Q: The target is tRNA 2-thiouridine synthesizing protein A from Promicromonospora, and the binder is a nanobody.

Target sequence: MSDTLVDARGLRCPLPVIRLAAAAKGLPAGTELTVLSTDPAAKHDVPAWCRMRGHEHVATREHHSGSPGEEGRDAGADNTPGDEGWDETADEGWDGWAVTVRLG

Starting nanobody: QLQLVETGGGLVKPGGSLRLSCVVSGFIAGLIVLAWVRQAPGKELEWVSSIFLASGTTYYEDSVKGRFTISTDNAKNTLYLQMSSLKPEDTAVYYCARVDVEMAEEFYWGQGTQVTVSS

The predicted pose of the binder on its target:
């Protein structure tokens, strides 16, 4: 609800992590942000950014516009099937990832 | 203070190979993206390849995948682009670029090195 959504769909590495870092500037510790990406590099770049800055990588969730399948699910981060909340902001057909962080 | 110096360009026949080097003076740390961009005569700049140092994640433009390899030697602050199976379409000035993901408006690049692929 108070979380910030960063839409980086259609952008290629390194733009998703750049967009996320820009959105995080000046926000207080404890703030959650979710970046949406169609580039698989975000699955690795965002957690690396978190490690470097002391942020928490909360979750990486797959977004699949078709039937709820397991196709393409292979992220190294915890692939938790928590899907409420963010699906309401993505009403177009796209495949990718939603990566949620909490600022430290 | 921050300088990027590209070397390794030259004239090569189609099918040949070249290795470009870029010495990046100054701070190289995990939130830095290093990249190769190119500009062919009369064309717009094109991102060729990049690496995000914090993750090791690489990007390749589709036309160079399988032919070009980006790498770094962090002990020498050097970025490389190994180019193989070169085609005339690869003819361009190649630039080394450095971006801090948290200060993306401070985009730095060098003077470039010419690569010419011609029979």
């Amino acid at each position: 609800m108070s979380d910030t959504l960063v839409d980086a769909r259609g952008l290629r590495c390194p733009l998703p992590v750049i967009r996320l870092a820009a959105a995080a500037k000046g926000l207080p510790a404890g703030t959650e942000l979710t970046v949406l990406s169609t580039d698989p590099a975000a699955k690795h770049d965002v957690p690396a950014w978190c490690r470097m800055r002391g942020h928490e990588h909360v979750a990486t969730r797959e977004h699949h516009s078709g039937s709820p399948g397991e196709e393409g699910r292979d992220a190294g981060a915890d692939n938790t099937p928590g899907d409420e909340g963010w699906d309401e902001t993505a009403d177009e057909g796209w495949d990718g990832w939603a990566v949620t962080v909490r600022l430290g | 203070q921050l300088q990027l110096v590209e070397t390794g360009g030259g004239l090569v026949k189609p099918g040949g190979s070249l290795r470009l080097s870029c010495v990046v003076s100054g701070f190289i740390a995990g939130l830095i993206v290093l990249a190769w961009v190119r500009q062919a005569p009369g064309k717009e700049l094109e991102w060729v390849s990049s690496i995000f140092l914090a993750s090791g994640t690489t990007y390749y433009e589709d036309s160079v995948k399988g032919r070009f390899t980006i790498s770094t030697d962090n002990a020498k602050n050097t970025l490389y682009l190994q180019m193989s199976s070169l085609k005339p379409e690869d003819t361009a000035v190649y630039y080394c670029a450095r971006v801090d993901v948290e200060m993306a408006e401070e985009f730095y690049w060098g003077q470039g090195t010419q690569v010419t692929v011609s029979s």

Where do the two meet?

A: The site combines the target's helical residues V17, I18, A21, A41, H44, D45, A48, W49, M52 and R53 with its loop residues R12, C13, P14 and K25. Numbering is sequential along each chain, with no antibody scheme. All structures and changes in binding here are predictions, not measurements. Each variant is built on and compared with the best design so far, the incumbent.

Q: The first variant is T57→G/E102→D. What do those binder residues touch, and how does it fare?

A: T57, in CDR2, rests against target A41 and hydrogen-bonds to D45. E102, in CDR3, forms a salt bridge with target R53, a hydrogen bond with W49 and a backbone hydrogen bond with K25. The pair is predicted to be deleterious, and no reliable complex emerges. Glycine has no hydroxyl and aspartate has a shorter reach, so either could be responsible.

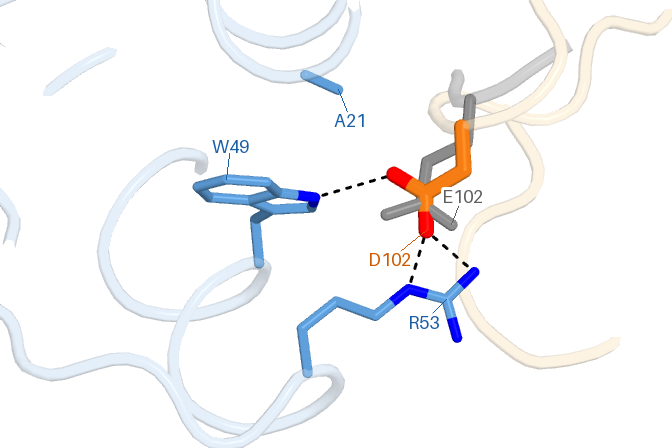
Binder E102→D is shown near target A21, W49 and R53, with the old side chain gray, the new one orange and target residues blue. In every panel, a dashed line is a polar contact in that particular model; the description keeps to bonds found in a majority of the models.

Q: What about F52→M in CDR2?

A: The ring of F52 lies against target V17 and D45. The variant is inferior by the score. Its placement is uncertain, but flexible methionine may be a poor substitute for a flat, rigid ring.

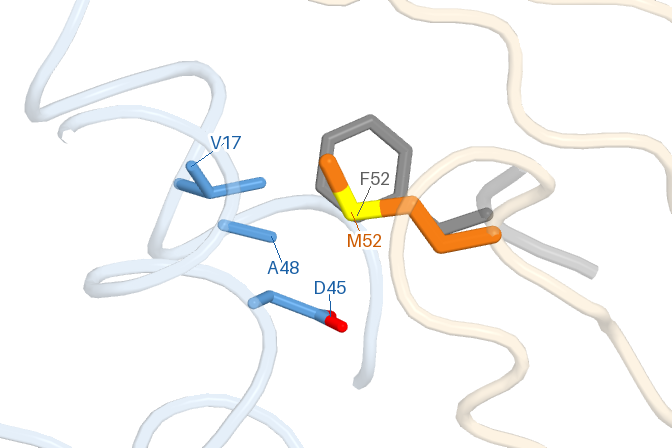
Binder F52→M is shown with target V17, D45 and A48.

Q: How does S50→M/S55→N do?

A: Both are in CDR2. S50 only grazes target C13 and P14, while S55 sits against target H44 and D45, hydrogen-bonding to the latter. The combination is computed to be unfavorable and yields no dependable binding geometry. Larger side chains may crowd these spots, though the two effects cannot be separated.

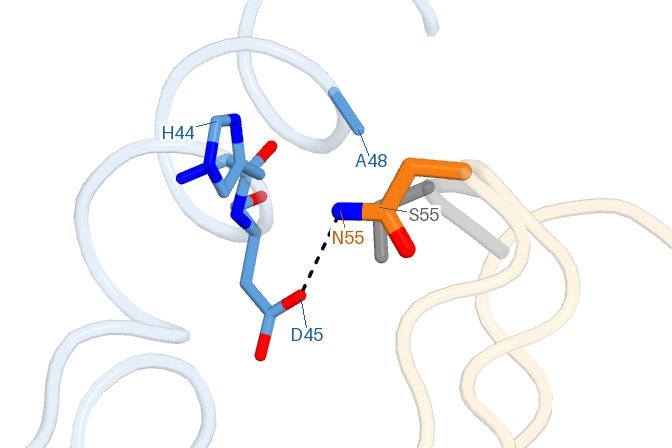
Binder S55→N appears beside target H44, D45 and A48.

Q: And L31→Y/Y59→E?

A: L31, in CDR1, contacts target W49, M52 and R53. Y59, in CDR2, touches target R12 and C13 and hydrogen-bonds to R12. This variant is predicted to be deleterious, with no trustworthy model of its contacts. Tyrosine may be too bulky at 31, or glutamate, despite a charge that complements arginine, may fail to replace the ring at 59.

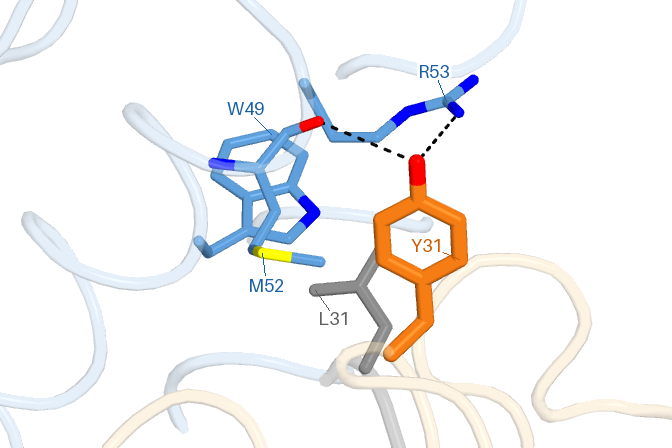
Binder L31→Y is drawn with target W49, M52 and R53.

Q: What happens with E102→Y alone?

A: It replaces the glutamate that links to target K25, W49 and R53, and it is computed to be strongly unfavorable. The nanobody's position is unresolved. Tyrosine cannot form a salt bridge with R53, and its bulk probably disturbs the neighboring hydrogen bonds.

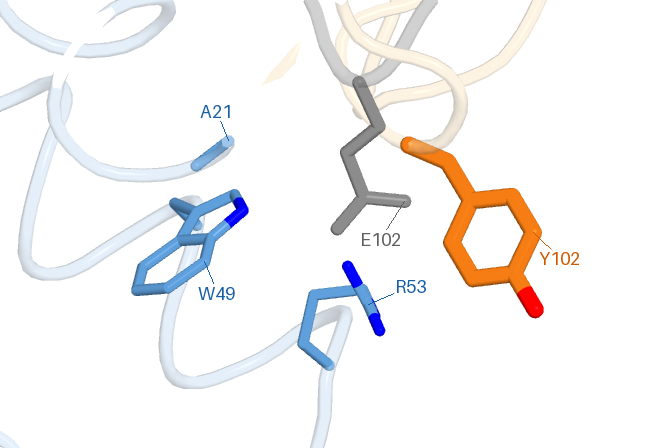
Binder E102→Y is shown near target A21, W49 and R53.

Q: How about A29→D/T57→S?

A: A29, in CDR1, has no stable contact with the target, while T57 touches target A41 and bonds to D45. The variant is superior by the score and becomes the incumbent. S57 keeps the hydrogen bond but gives up A41, D29 stays off the target, and binder L31 loses target W49. The hydroxyl at 57 seems to matter more than the methyl, but the contacts do not explain the gain or show which mutation supplies it.

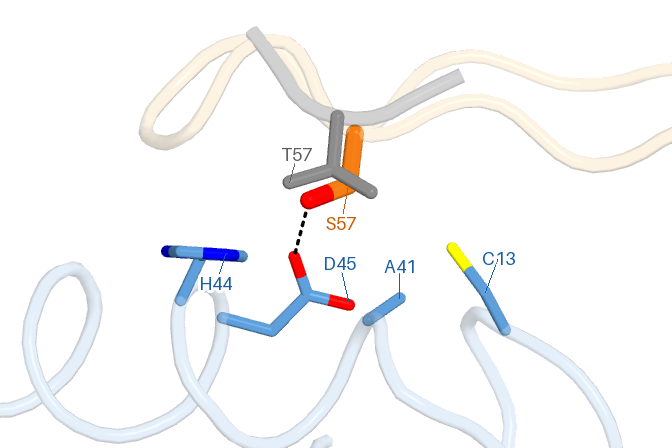
Binder T57→S appears with target C13, A41, H44 and D45.

Q: On that background, what does V33→F do?

A: V33, in CDR1, sits on target P14. The mutation is predicted to be deleterious. F33 reaches target C13, P14, V17 and D45, and its neighbors rearrange. Binder Y59 trades target R12 for A41 and a hydrogen bond to D45, while L31 regains target W49. However, binder S55 loses its packing against D45 and S57 its hydrogen bond. The large ring apparently makes room at the expense of useful CDR2 interactions.

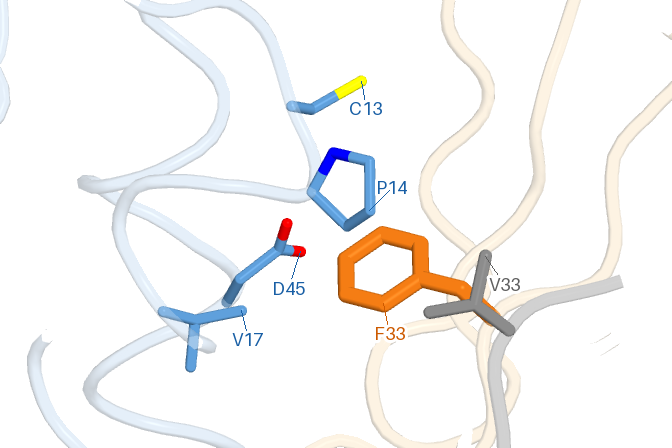
Binder V33→F is drawn among target C13, P14, V17 and D45.

Q: What is the prediction for S50→L/S55→R?

A: S50 lies at the edge of target C13 and P14, and S55 engages target H44 and D45. The pair is far inferior by the score, leaving no credible docked arrangement. Arginine might seem a natural partner for D45, yet it may be too long for a place where serine already reaches. This variant alone cannot assign the blame.

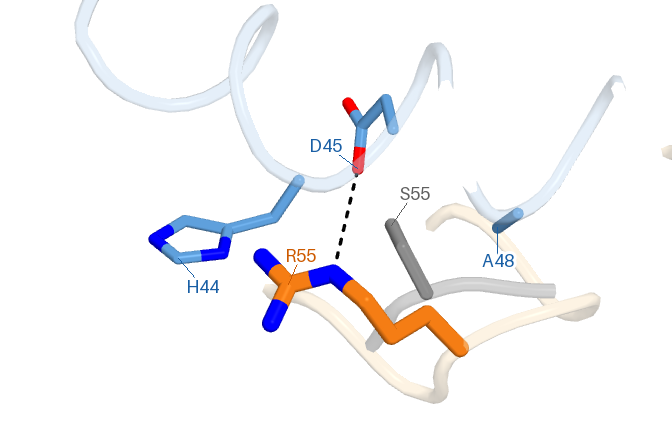
Binder S55→R is shown beside target H44, D45 and A48.

Q: And for Y59→F/A104→P?

A: In the incumbent, Y59 lies against target R12 and C13, and A104, in CDR3, against target I18. The pair is predicted to be beneficial and is carried forward. F59 retains R12 but not C13, and P104 retains I18. The tyrosine hydroxyl, which makes no bond to the target in this background, looks dispensable, and proline may stiffen CDR3. Either could account for the gain.

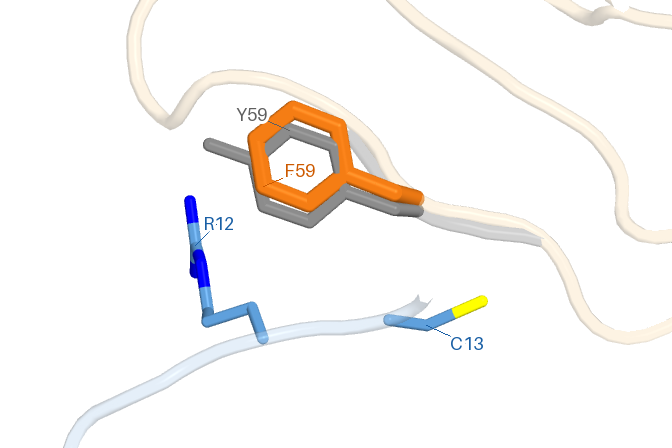
Binder Y59→F appears with target R12 and C13.

Q: What follows from F59→L?

A: This removes the ring resting on target R12, and it is computed to be highly unfavorable. L59 touches target R12 and C13, and binder L31 regains target W49, but F52 loses target V17. A flat aromatic face probably suits the arginine better than a branched chain does, and it may help hold CDR2 in place.

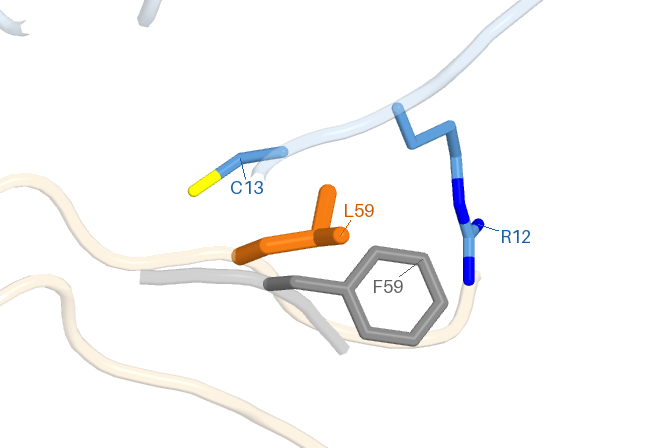
Binder F59→L is drawn next to target R12 and C13.

Q: How does V101→T/E102→D fare in CDR3?

A: V101 contacts target V17 and I18, and E102 holds target K25, W49 and R53. The variant is predicted to be strongly deleterious, and its contacts cannot be read with confidence. Threonine would bring a hydroxyl to a nonpolar patch, which may compound any cost of shortening the acid.

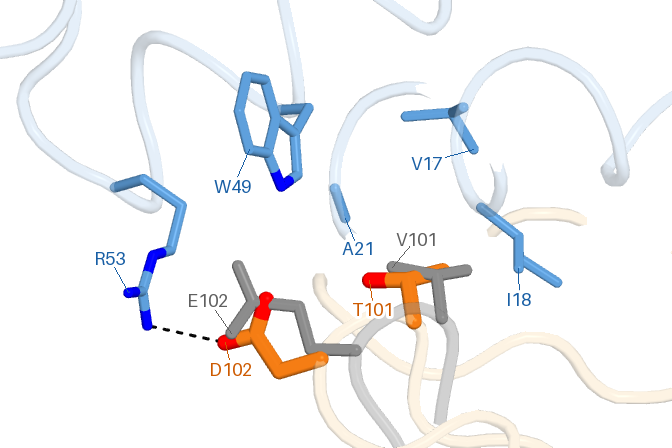
Binder V101→T/E102→D is shown with target V17, I18, A21, W49 and R53.

Q: What about I32→L/E102→D?

A: I32, in CDR1, makes no lasting target contact, and E102 has the same partners as before. The variant is inferior by the score. D102 keeps all of glutamate's interactions, L32 stays off the target, and binder F59 adds target C13, so the contacts leave the loss unexplained. Aspartate may make those bonds with poorer geometry, or leucine may reshape CDR1.

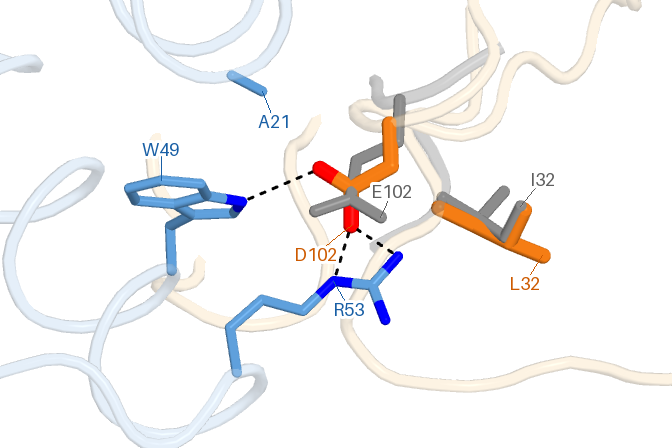
Binder I32→L/E102→D appears with target A21, W49 and R53.

Q: What comes of L31→N/P104→Y?

A: L31 now touches target M52 and R53, and P104 touches target I18. Together the mutations are computed to be very unfavorable, with no settled binding mode. Asparagine would put a polar amide where leucine offers hydrophobic surface, and tyrosine would add bulk while freeing the backbone. Either may hurt.

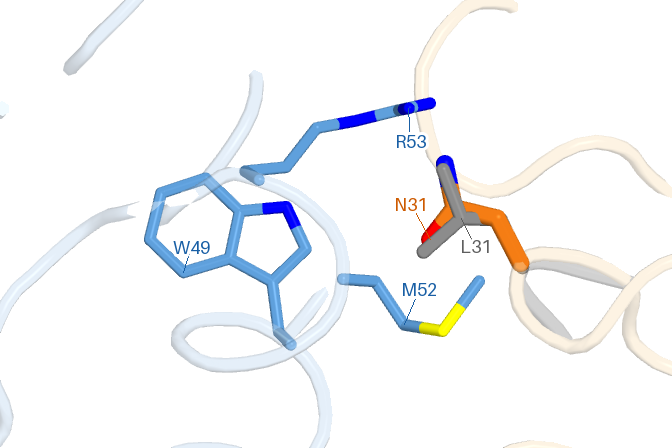
Binder L31→N is drawn near target W49, M52 and R53.

Q: And V33→M?

A: The valine's partner is still target P14. The variant is far inferior by the score. M33 keeps P14, binder V101 also reaches it, and L31 regains target W49, so lost contacts are not the explanation. Together with the phenylalanine result, this suggests that position 33 suits a compact side chain.

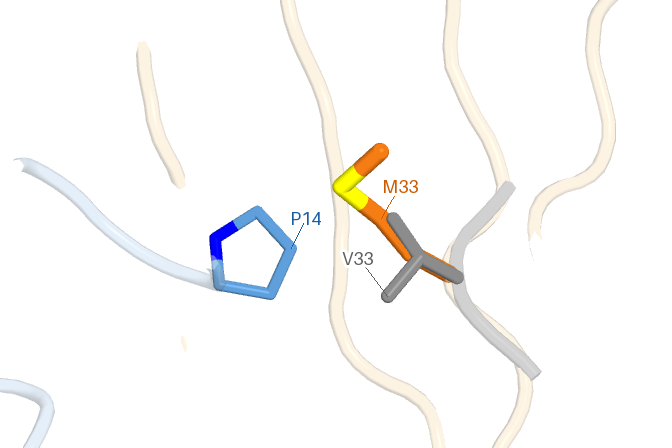
Binder V33→M is shown beside target P14.

Q: What does F107→I do?

A: F107, in CDR3, has no persistent contact with the target. The mutation is computed to be favorable and joins the incumbent. I107 also stays off the target, although binder L31 recovers target W49. The effect is presumably indirect, perhaps through the way CDR3 folds against the nanobody.

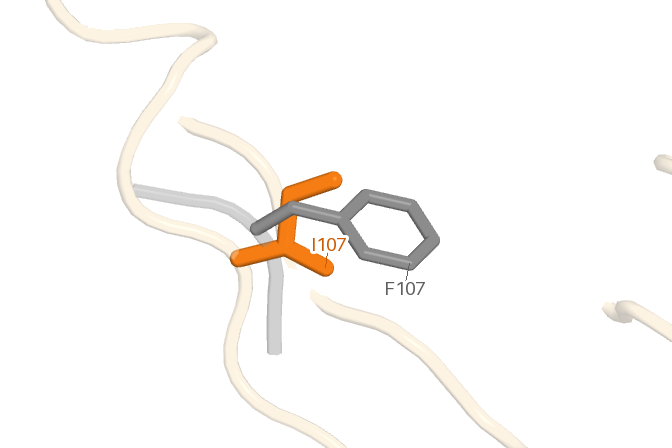
Binder F107→I is shown with no target residue close enough to draw.

Q: How does S50→L fare by itself?

A: S50 only brushes target C13 and P14. The mutation is predicted to be neutral, so the incumbent keeps serine. L50 makes fuller contact with both residues to no evident advantage. Its tolerance points to arginine as the likely problem in S50→L/S55→R, although the background has since changed.

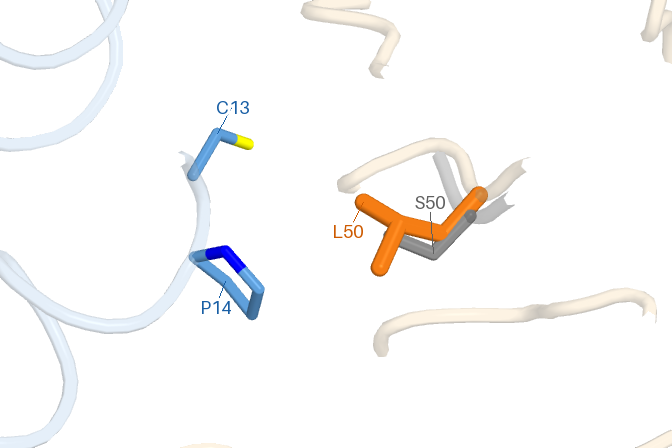
Binder S50→L appears with target C13 and P14.

Q: And S50→Y?

A: Starting from the same light contact with target C13 and P14, this variant is computed to be unfavorable. Y50 lies against both and hydrogen-bonds to the C13 backbone, while binder K65 is no longer near the like charge of target R12. Those changes look helpful and do not account for the result. The ring may simply strain a space that accepts leucine.

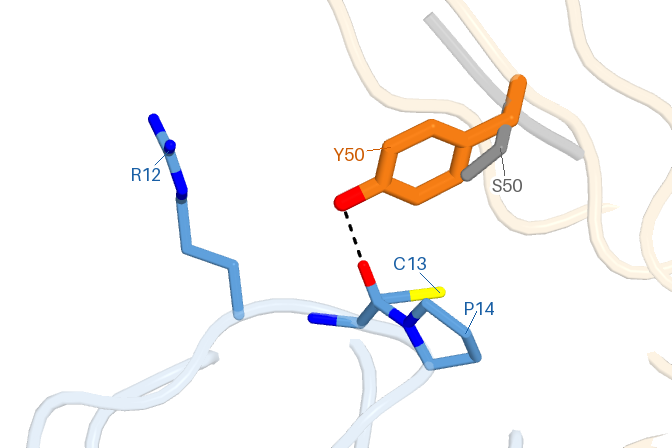
Binder S50→Y is drawn with target R12, C13 and P14.

Q: What about F52→Y?

A: F52 still rests on target V17 and D45. The mutation is predicted to be deleterious. Y52 keeps D45 but loses V17, and binder L31 loses target W49. The hydroxyl may push the ring off its nonpolar partner. Since methionine also falls short, both shape and lack of polarity seem to matter here.

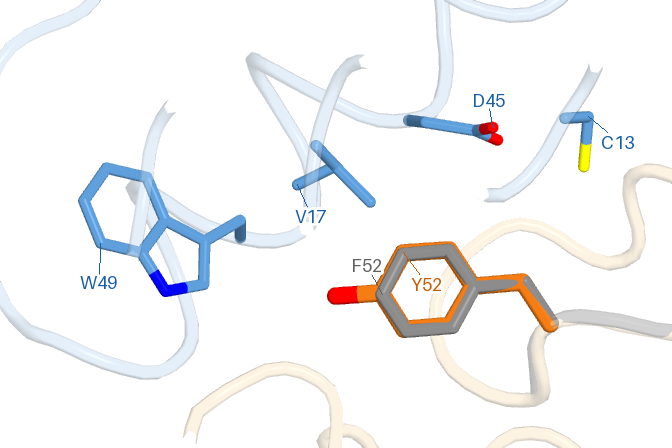
Binder F52→Y is shown among target C13, V17, D45 and W49.

Q: Which design ranks highest overall?

A: The one carrying A29→D/T57→S/Y59→F/A104→P/F107→I. It is far superior to the start by the score, and its interface is predicted with confidence.

Its sequence is: QLQLVETGGGLVKPGGSLRLSCVVSGFIDGLIVLAWVRQAPGKELEWVSSIFLASGSTFYEDSVKGRFTISTDNAKNTLYLQMSSLKPEDTAVYYCARVDVEMPEEIYWGQGTQVTVSS

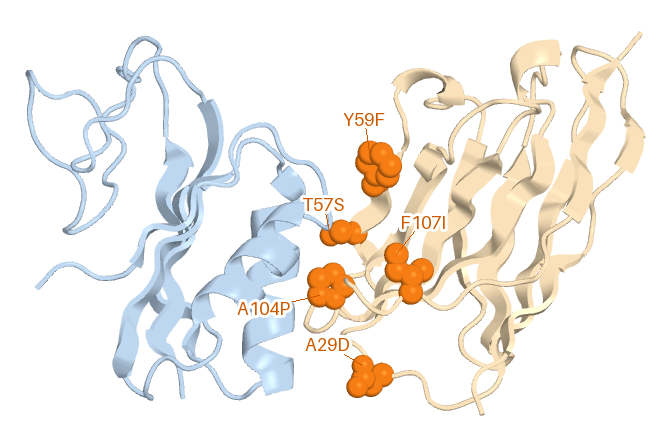
The whole complex is shown with the target pale blue, the binder pale orange and the side chains that differ from the start as orange spheres.

Q: What does this target want from a binder?

A: The predictions favor two polar anchors. One is binder E102, engaging target K25, W49 and R53. Tyrosine there is strongly disfavored, and every variant with aspartate ranks lower, though always alongside another mutation. The other is a pair of small hydroxyl residues, binder S55 and S57, bonded to target D45.

Around these, they favor closely fitted nonpolar side chains: L31 on target W49, M52 and R53, compact V33 on target P14, F52 on target V17 and D45, and V101 and P104 on target I18. Position 59 does best with an aromatic ring against target R12, which also forms a salt bridge with framework D62. Away from the interface, isoleucine is preferred to phenylalanine at 107.

They argue against enlarging binder position 33, putting tyrosine at 50, replacing F52 with methionine or tyrosine, and removing the ring at 59. Less directly, paired mutations warn against larger residues at 55 and polar ones at 31 or 101. Extra contacts alone do not promise better predicted binding, and keeping the existing fit appears to matter more.